Client: My target is an FCD domain-containing protein from Alphaproteobacteria: MAVERAATELAAPRLNGNHLRTIRHHASERTIAAREGDIDRYLRANFDFKFAIYRHCGNGHLLFLIETLWLQAGPFLRKLVEDTKMTASEVLDVDSHEIAVAALEAKNAQKAREAIASDIRDAANYLLSHAKFRKPS

My starting binder is this 65-residue miniprotein: PSLRALLARIARLFRRAIRRLRRALSSDPSPSGPAENRYIIEALKEDLKDFRRFYHALYDYEERR

A model of the two together, with the target as the first chain:
């Protein structure tokens, strides 16, 4: 999402060492949960990772919008994760969360915004694809 | 709630946020505030365009059933 990339870029210069340690912790928790197939832990760590960044974007209108978007998209994101992340076969690709955290730690706001994942867009695309393939016989 | 209804609600949310940020441009005391708000508005417009594309694709799919 472009709004999430914007929030990430705006947050980057406002993060301190404690914020970065929290962000890295959530990125690690997400990776562990994906490897263990723990959907609830994965969803919690993914949300916590994103909002540990976004809460520092410095714009209340942007933060409120993103919070509201994630609240409304939650059930669709869960469906995506259940259908695609339950198999561990795709977990070993380049982790965008690890790339984003490294960029934030290096104070590279542009690279961090480029690395932040588009979970909500992916969920919408997945559901649209499955609506096409789930016609009744 | 249907996916179509969700996409329509998201589009309204984005339009409302654009209006709020435009109003804030005239009252923002920060020296960099207008540029930052314009940056955010352009990101909102980009995502709104994408959600409108998804909405129309879903509508066309349902009409061709």
């Amino acid at each position: 999402m472009a709004v999430e990339r914007a929030a990430t870029e705006l947050a980057a210069p406002r993060l301190n060492g404690n914020h970065l340690r929290t962000i890295r912790h959530h990125a690690s928790e997400r990776t562990i949960a994906a490897r263990e197939g723990d959907i609830d832990r994965y969803l919690r760590a993914n949300f916590d990772f994103k909002f540990a960044i976004y809460r520092h974007c410095g714009n209340g209108h942007l933060l409120f919008l993103i919070e509201t978007l994630w609240l409304q998209a939650g059930p669709f994101l869960r469906k995506l994760v259940e259908d695609t992340k339950m198999t561990a076969s795709e977990v070993l690709d380049v982790d965008s969360h690890e790339i984003a955290v490294a960029a934030l730690e290096a104070k590279n706001a542009q690279k961090a915004r480029e690395a932040i994942a588009s979970d909500i867009r992916d969920a919408a695309n997945y559901l649209l694809s499955h609506a096409k393939f789930r016609k009744p016989s | 709630p249907s996916l179509r209804a969700l996409l329509a609600r998201i589009a309204r949310l984005f339009r409302r946020a654009i209006r709020r940020l435009r109003r804030a441009l005239s009252s923002d005391p920060s020296p960099s505030g207008p540029a930052e708000n314009r940056y955010i508005i352009e990101a909102l417009k980009e995502d709104l365009k994408d959600f409108r594309r998804f909405y129309h694709a879903l509508y066309d799919y349902e009409e061709r059933r």

How does it sit?

Consultant: It lays two helices against the target. The first covers a largely hydrophobic stretch from target His61 to Phe76. The second runs from target Leu10 and Asn59, past the N-terminus, to Arg121 and Leu128. Every structure and every shift in binding here is computed, not measured. Each change is made to the template, meaning the best binder so far.

Client: Binder Ile40 rests against target Leu10, Asn59 and Leu62. Asp47 hydrogen-bonds to the backbone of target Ala2 and Val3 and pairs with Arg121. Would Ile40Met with Asp47Phe bind better or worse?

Consultant: Far worse, by prediction, with no reliable placement. Phenylalanine cannot supply aspartate's hydrogen bonds or charge, a plausible cause, though Met40 may contribute.

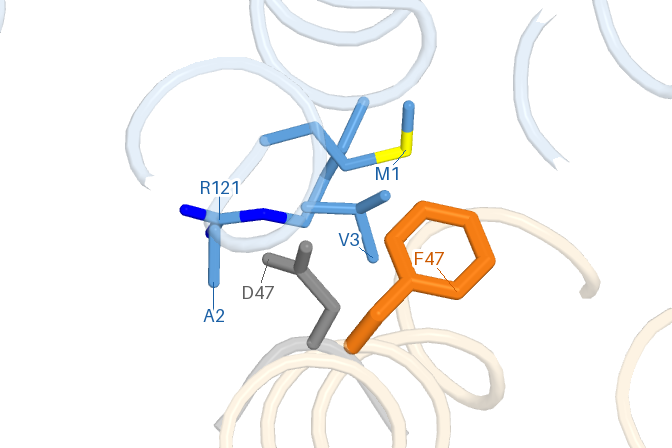
Asp47Phe beside target Met1, Ala2, Val3 and Arg121, with the old side chain gray, the new one orange and target residues blue. Only one of the repeated predictions is pictured each time, with dashes for its possible hydrogen bonds; the description keeps to bonds found in a majority of the models.

Client: Binder Arg20 touches target His61, and Leu44 touches target Val3 and Leu65. Does Arg20Leu with Leu44Tyr strengthen the hold?

Consultant: No, predicted binding weakens. The binder shifts, Leu20 makes no lasting contact, and Tyr44 only grazes target Val3. Tyrosine may be too bulky here, but the two effects cannot be separated.

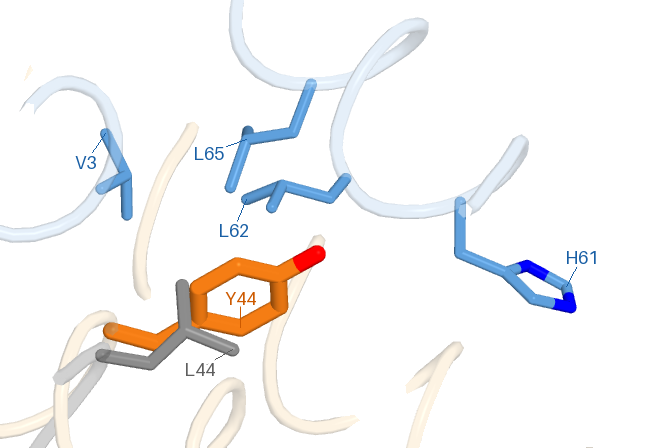
Leu44Tyr with target Val3, His61, Leu62 and Leu65.

Client: Is Leu3Phe with Leu44Lys worth synthesizing for tighter binding? Binder Leu3 meets target Phe76, while Leu44 still meets Val3 and Leu65.

Consultant: No, it is expected to bind far worse, and no convincing complex emerges. Putting lysine's charge among hydrophobic side chains could be costly, although Phe3 is also a suspect.

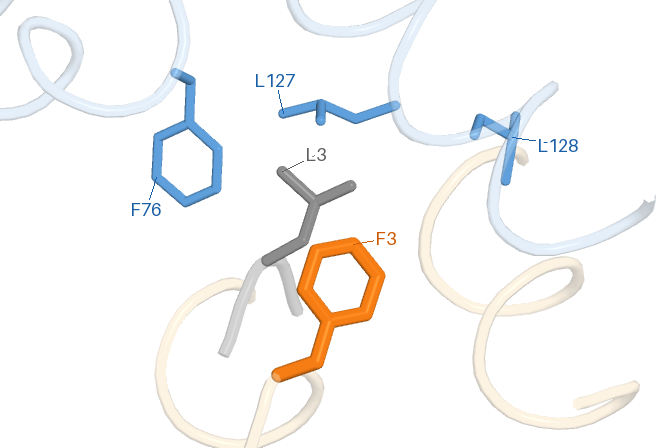
Leu3Phe, overlaid on the earlier pose, near target Phe76, Leu127 and Leu128.

Client: Binder Phe51 lies against target Met1, and Phe54 against Asn125. How would Phe51Glu with Phe54Asp compare?

Consultant: Far worse in the prediction, which leaves its position uncertain. Swapping both rings for acids probably removes useful nonpolar surface, and nearby target Arg121 does not appear to compensate.

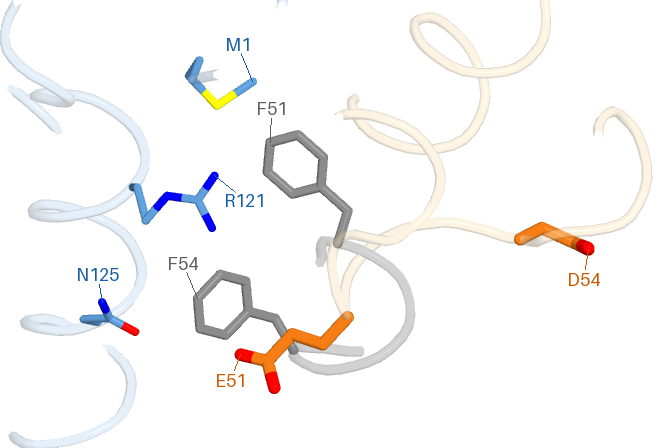
Phe51Glu and Phe54Asp, overlaid on the earlier pose, near target Met1, Arg121 and Asn125.

Client: Does Leu3Val, at the binder's contact with target Phe76, tighten binding?

Consultant: No, modelled binding gets weaker. Val3 still reaches Phe76, and binder Tyr39 loses some contact with target Glu9, which explains little. Valine's shorter reach or lower helix preference might matter.

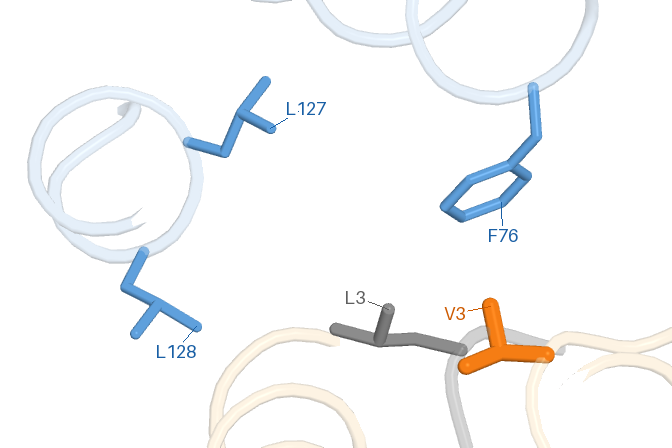
Leu3Val with target Phe76, Leu127 and Leu128.

Client: Binder Ile10 touches target Leu69, and Phe14 touches target Met1, Val3 and Leu65. Is Ile10Phe with Phe14Leu worth making?

Consultant: Probably not; predicted binding looks unchanged. Phe10 adds target Gln72 and Ile120, while Leu14 keeps only Leu65. The contacts are rearranged without an evident net benefit.

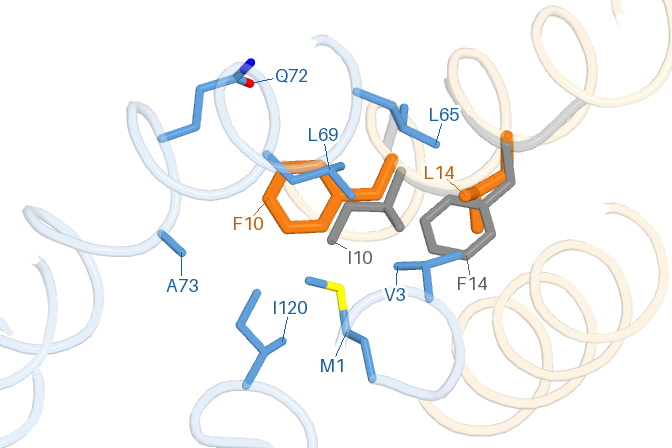
Ile10Phe and Phe14Leu among target Met1, Val3, Leu65, Leu69, Gln72 and Ile120.

Client: Binder Ser2, in the opening loop, has no persistent target contact. Would Ser2Thr be better or worse?

Consultant: Neither; it is predicted to be about the same. Thr2 also stays clear of the target, so its extra methyl presumably has nothing to engage.

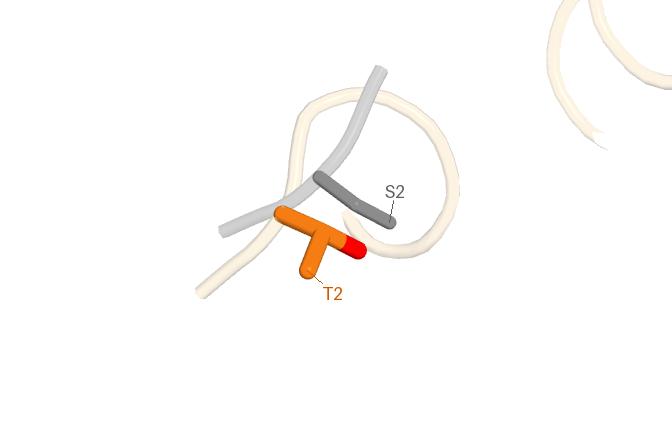
Ser2Thr, with no target residue close enough to draw.

Client: Binder Leu6 sits against target Gln72 and Phe76, and Asn37 hydrogen-bonds to target Asn59. Does Leu6His with Asn37Tyr strengthen the hold?

Consultant: No, computed binding weakens. His6 keeps Phe76 and hydrogen-bonds to the backbone of Gln72, while Tyr37 brushes target Asn59 and His61. A hydrogen bond is traded for another, and this pair alone cannot show which change costs.

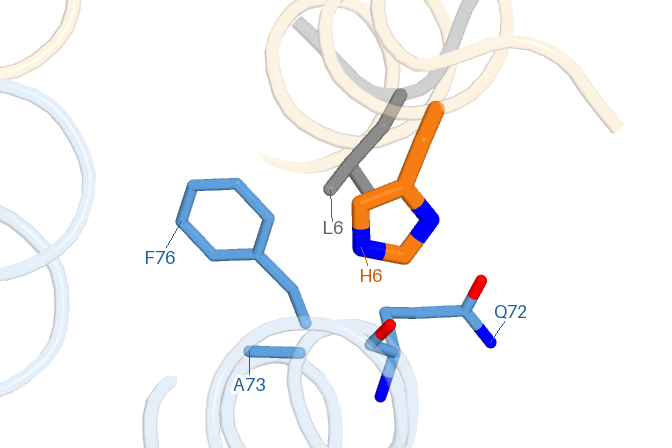
Leu6His with target Gln72, Ala73 and Phe76.

Client: Binder Leu13 contacts target Leu65 and Thr68. Glu36 touches target Leu10 and forms a salt bridge with Arg14. Should I synthesize Leu13Tyr with Glu36Met?

Consultant: No, it is predicted to bind far worse. Tyr13 hydrogen-bonds to target Thr68 and the backbone of Leu65, but binder Phe14 loses Met1 and Leu65. Met36 keeps Leu10 without the salt bridge. Crowding by tyrosine, the missing charge, or both could be responsible.

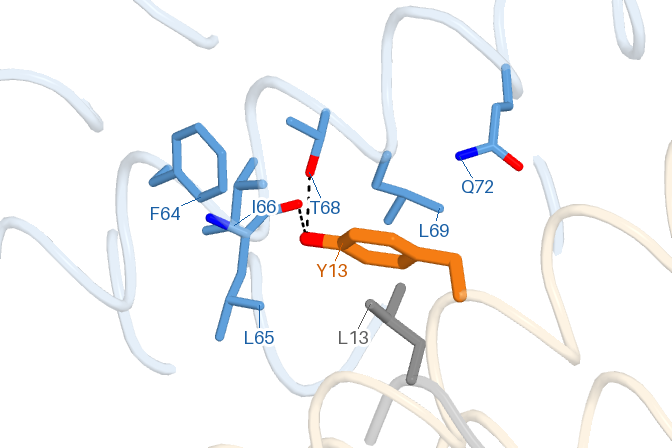
Leu13Tyr with target Phe64, Leu65, Thr68, Leu69 and Gln72.

Client: Would Asn37Tyr alone, at the binder's hydrogen bond to target Asn59, bind better or worse?

Consultant: Better, by prediction, so it joins the template. Tyr37 only skims target Asn59 and His61, while binder Ala17 gains Leu65 and Arg20 loses His61. These contacts do not clearly explain the gain. The result does implicate His6 in the earlier pair, perhaps because a polar ring suits the spot beside target Phe76 poorly.

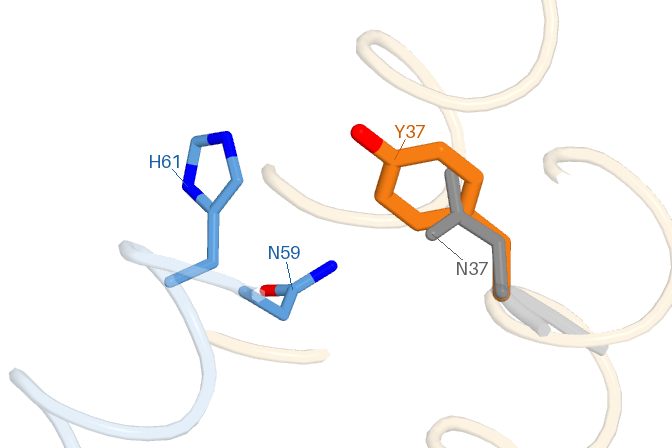
Asn37Tyr with target Asn59 and His61.

Client: Binder Leu58 rests against target Leu128. Does Leu58Phe improve the grip?

Consultant: No, predicted binding stays roughly where it is. Phe58 meets the same leucine and nothing more, suggesting that either hydrophobic side chain serves.

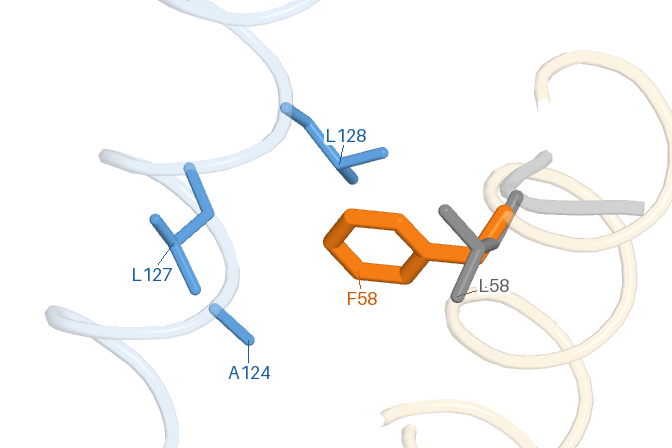
Leu58Phe with target Ala124, Leu127 and Leu128.

Client: Is Ile40Thr worth making? Binder Ile40 nestles among target Leu10, Asn59 and Leu62.

Consultant: No, expect far weaker binding. Thr40 hydrogen-bonds to Asn59 and keeps Leu62 but loses Leu10, and binder Leu13 and Phe14 shed contacts too. The hydrogen bond apparently cannot replace isoleucine's hydrophobic fit between the two leucines.

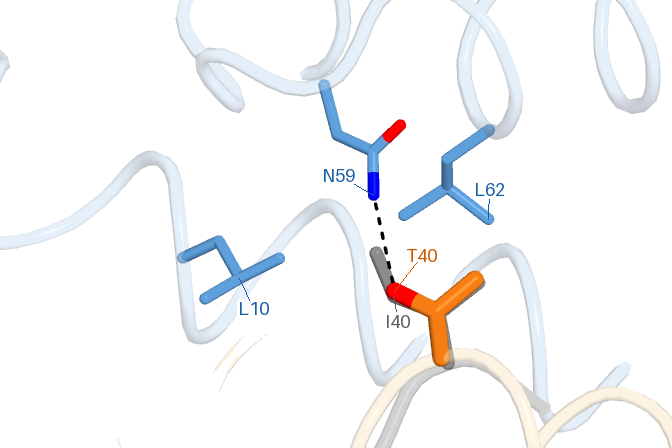
Ile40Thr with target Leu10, Asn59 and Leu62.

Client: In the template, Phe54 covers target Arg121, Ala124 and Asn125, and Leu58 touches Leu128. Would Phe54Arg with Leu58Ile be better or worse?

Consultant: Worse, as modelled. Arg54 retains only Asn125, through a hydrogen bond. Ile58 keeps Leu128, while binder Tyr61 loses target Ala131. Removing the ring and adding positive charge near Arg121 may hurt, but Ile58 could share the blame.

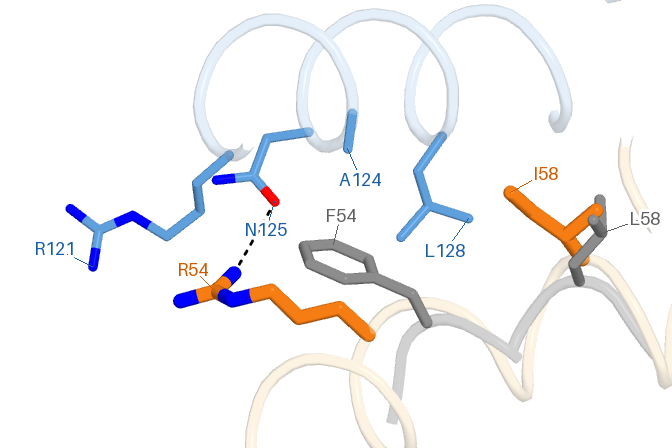
Phe54Arg and Leu58Ile with target Arg121, Ala124, Asn125 and Leu128.

Client: Binder Ile10 touches target Leu69. Does Ile10Phe by itself strengthen binding?

Consultant: No, the prediction hardly moves. Phe10 keeps Leu69 and reaches target Gln72, Ala73 and Ile120. There seems to be room for a ring, but touching more residues brings no computed advantage.

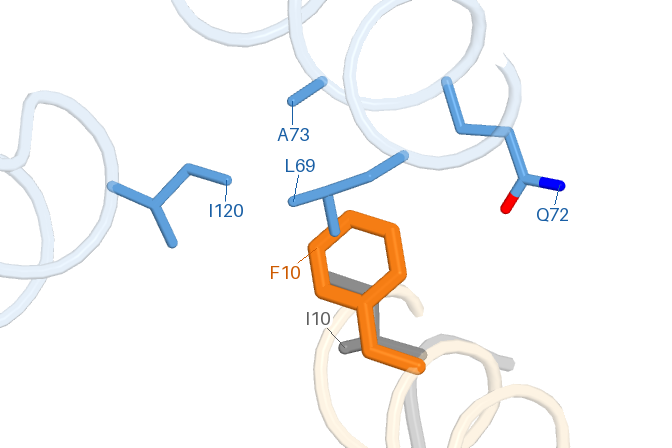
Ile10Phe with target Leu69, Gln72, Ala73 and Ile120.

Client: Is Ile10Arg with Ala43Met worth synthesizing? Binder Ile10 contacts target Leu69, and Ala43 lies against target Ala2 and Val3.

Consultant: No, predicted binding is far worse, with no dependable docked structure. Arginine brings charge to a hydrophobic site, and methionine may crowd the target's N-terminus. Either might be enough.

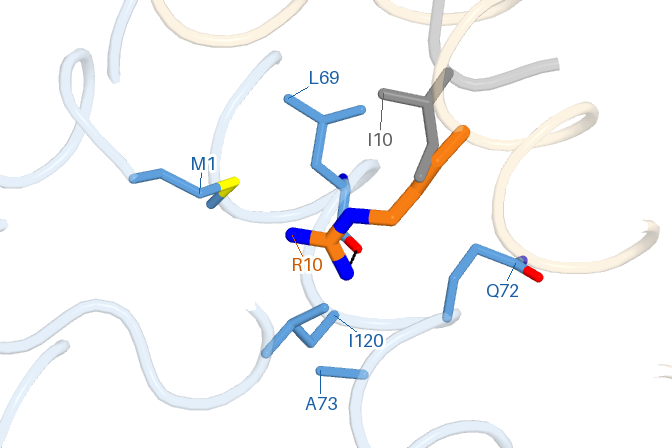
Ile10Arg with target Met1, Leu69, Gln72, Ala73 and Ile120.

Client: Binder Ser2 still has no regular partner on the target. With Tyr37 present, would Ser2Thr be better or worse?

Consultant: Neither; the predictions are about level. Thr2 just brushes target Phe76, probably too lightly to matter.

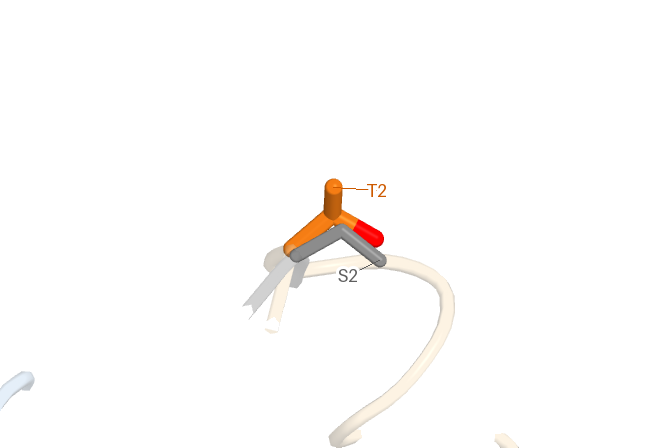
Ser2Thr in the Tyr37 template, with no target residue close enough to draw.

Client: Binder Ile10 meets target Leu69, and Ile40 meets Leu10, Asn59 and Leu62. Does Ile10Met with Ile40Ser tighten the hold?

Consultant: No, computed binding is far weaker, and the binder finds no trustworthy position. Small, polar Ser40 is the likelier cause given the threonine result, though Met10 is untested alone.

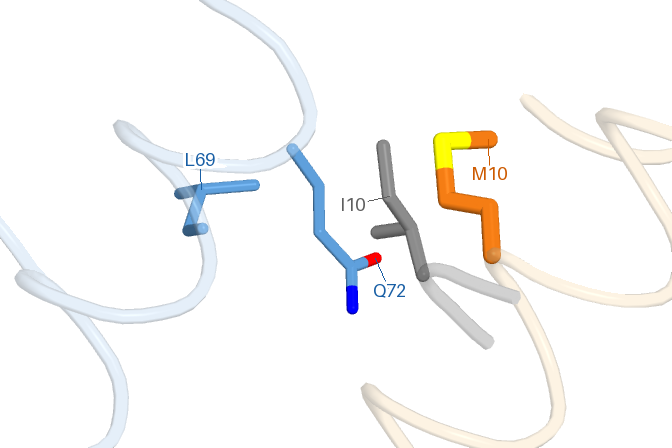
Ile10Met, overlaid on the earlier pose, near target Leu69 and Gln72.

Client: Binder Leu6 touches target Gln72 and Phe76, and Leu44 touches Val3 and Leu65. Is Leu6Phe with Leu44Ala worth making?

Consultant: Yes, likely so: predicted binding improves, and both changes enter the template. Phe6 keeps its partners and adds target Ala73, while Ala44 only grazes Val3 and Leu65. Binder Ile10 gains Gln72, and Tyr37 settles against His61. The ring may fill its site better, or alanine may let the helices seat more comfortably; neither change is isolated.

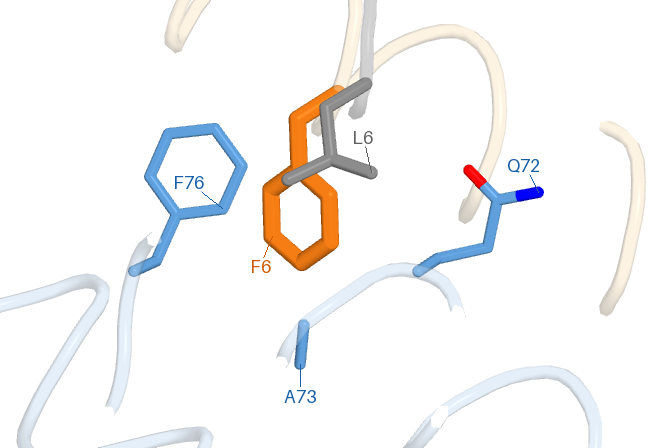
Leu6Phe with target Gln72, Ala73 and Phe76.

Client: Binder Leu13 now contacts target Leu65, Thr68 and Leu69, and Phe14 contacts Met1, Val3, Leu65 and Leu69. Would Leu13Thr with Phe14Leu bind better or worse?

Consultant: Better, according to the prediction, so both are kept. Thr13 gives up Leu65 but hydrogen-bonds to target Gln72, and Leu14 loses only Val3. Binder Phe6 trades Gln72 for Ala124, and Phe51 gains Ile120 and Ala124. Smaller side chains may let the binder settle closer, though the credit belongs to the pair.

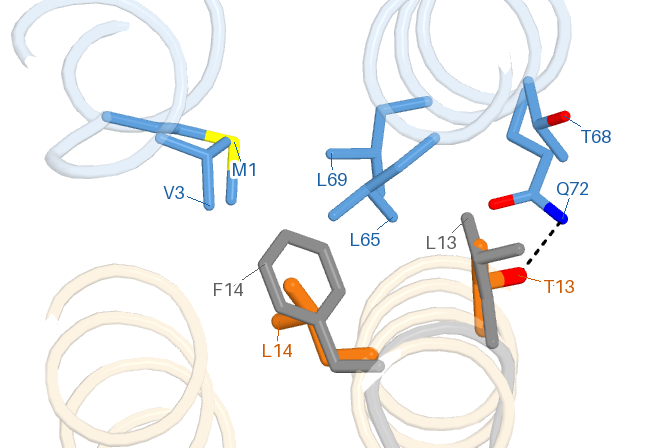
Leu13Thr and Phe14Leu with target Met1, Val3, Leu65, Thr68, Leu69 and Gln72.

Client: Which design is best overall?

Consultant: The one carrying Leu6Phe, Leu13Thr, Phe14Leu, Asn37Tyr and Leu44Ala. It is predicted to bind far better than the start, with a confidently modelled interface. Its sequence is: PSLRAFLARIARTLRRAIRRLRRALSSDPSPSGPAEYRYIIEAAKEDLKDFRRFYHALYDYEERR

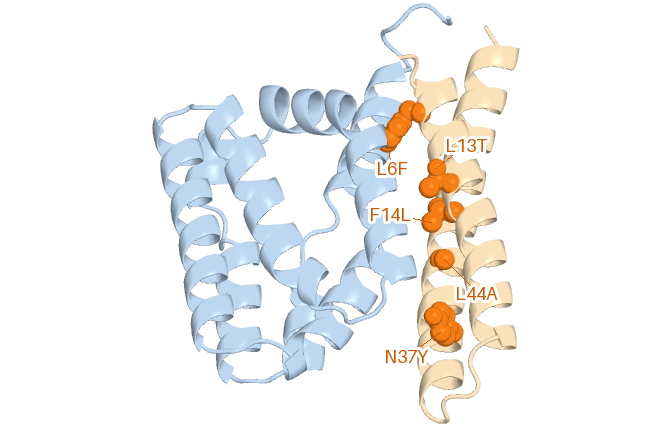
The whole final complex, with the target pale blue, the binder pale orange and side chains differing from the start as orange spheres.

Client: What does this target want from a binder?

Consultant: The predictions favor a well-fitted hydrophobic face with a few precise polar contacts. On the first helix, that means leucine over valine at binder position 3, a nonpolar residue such as Phe6 beside target Phe76, and isoleucine or phenylalanine at 10 against Leu69. Thr13 and Leu14 do well together, reaching target Gln72 and Leu65 respectively.

On the second helix, they favor Tyr37 near target His61, Ile40 between target Leu10 and Leu62, and leucine or phenylalanine at 58 against Leu128. Less certainly, because the evidence comes from paired changes, they favor small residues at 43 and 44, Asp47 bonding to the target's N-terminal backbone, and aromatic rings at 51 and 54. Binder Tyr39 and Tyr61 add hydrogen bonds, and Asp50 pairs with target Arg121, but their importance is untested.

The predictions argue against small polar residues at binder position 40 and histidine at 6. More tentatively, they discourage charge at 10, 44, 51 and 54, and extra bulk at 13, 43 and 44. Above all, they disfavor giving up a snug hydrophobic contact merely to gain a hydrogen bond.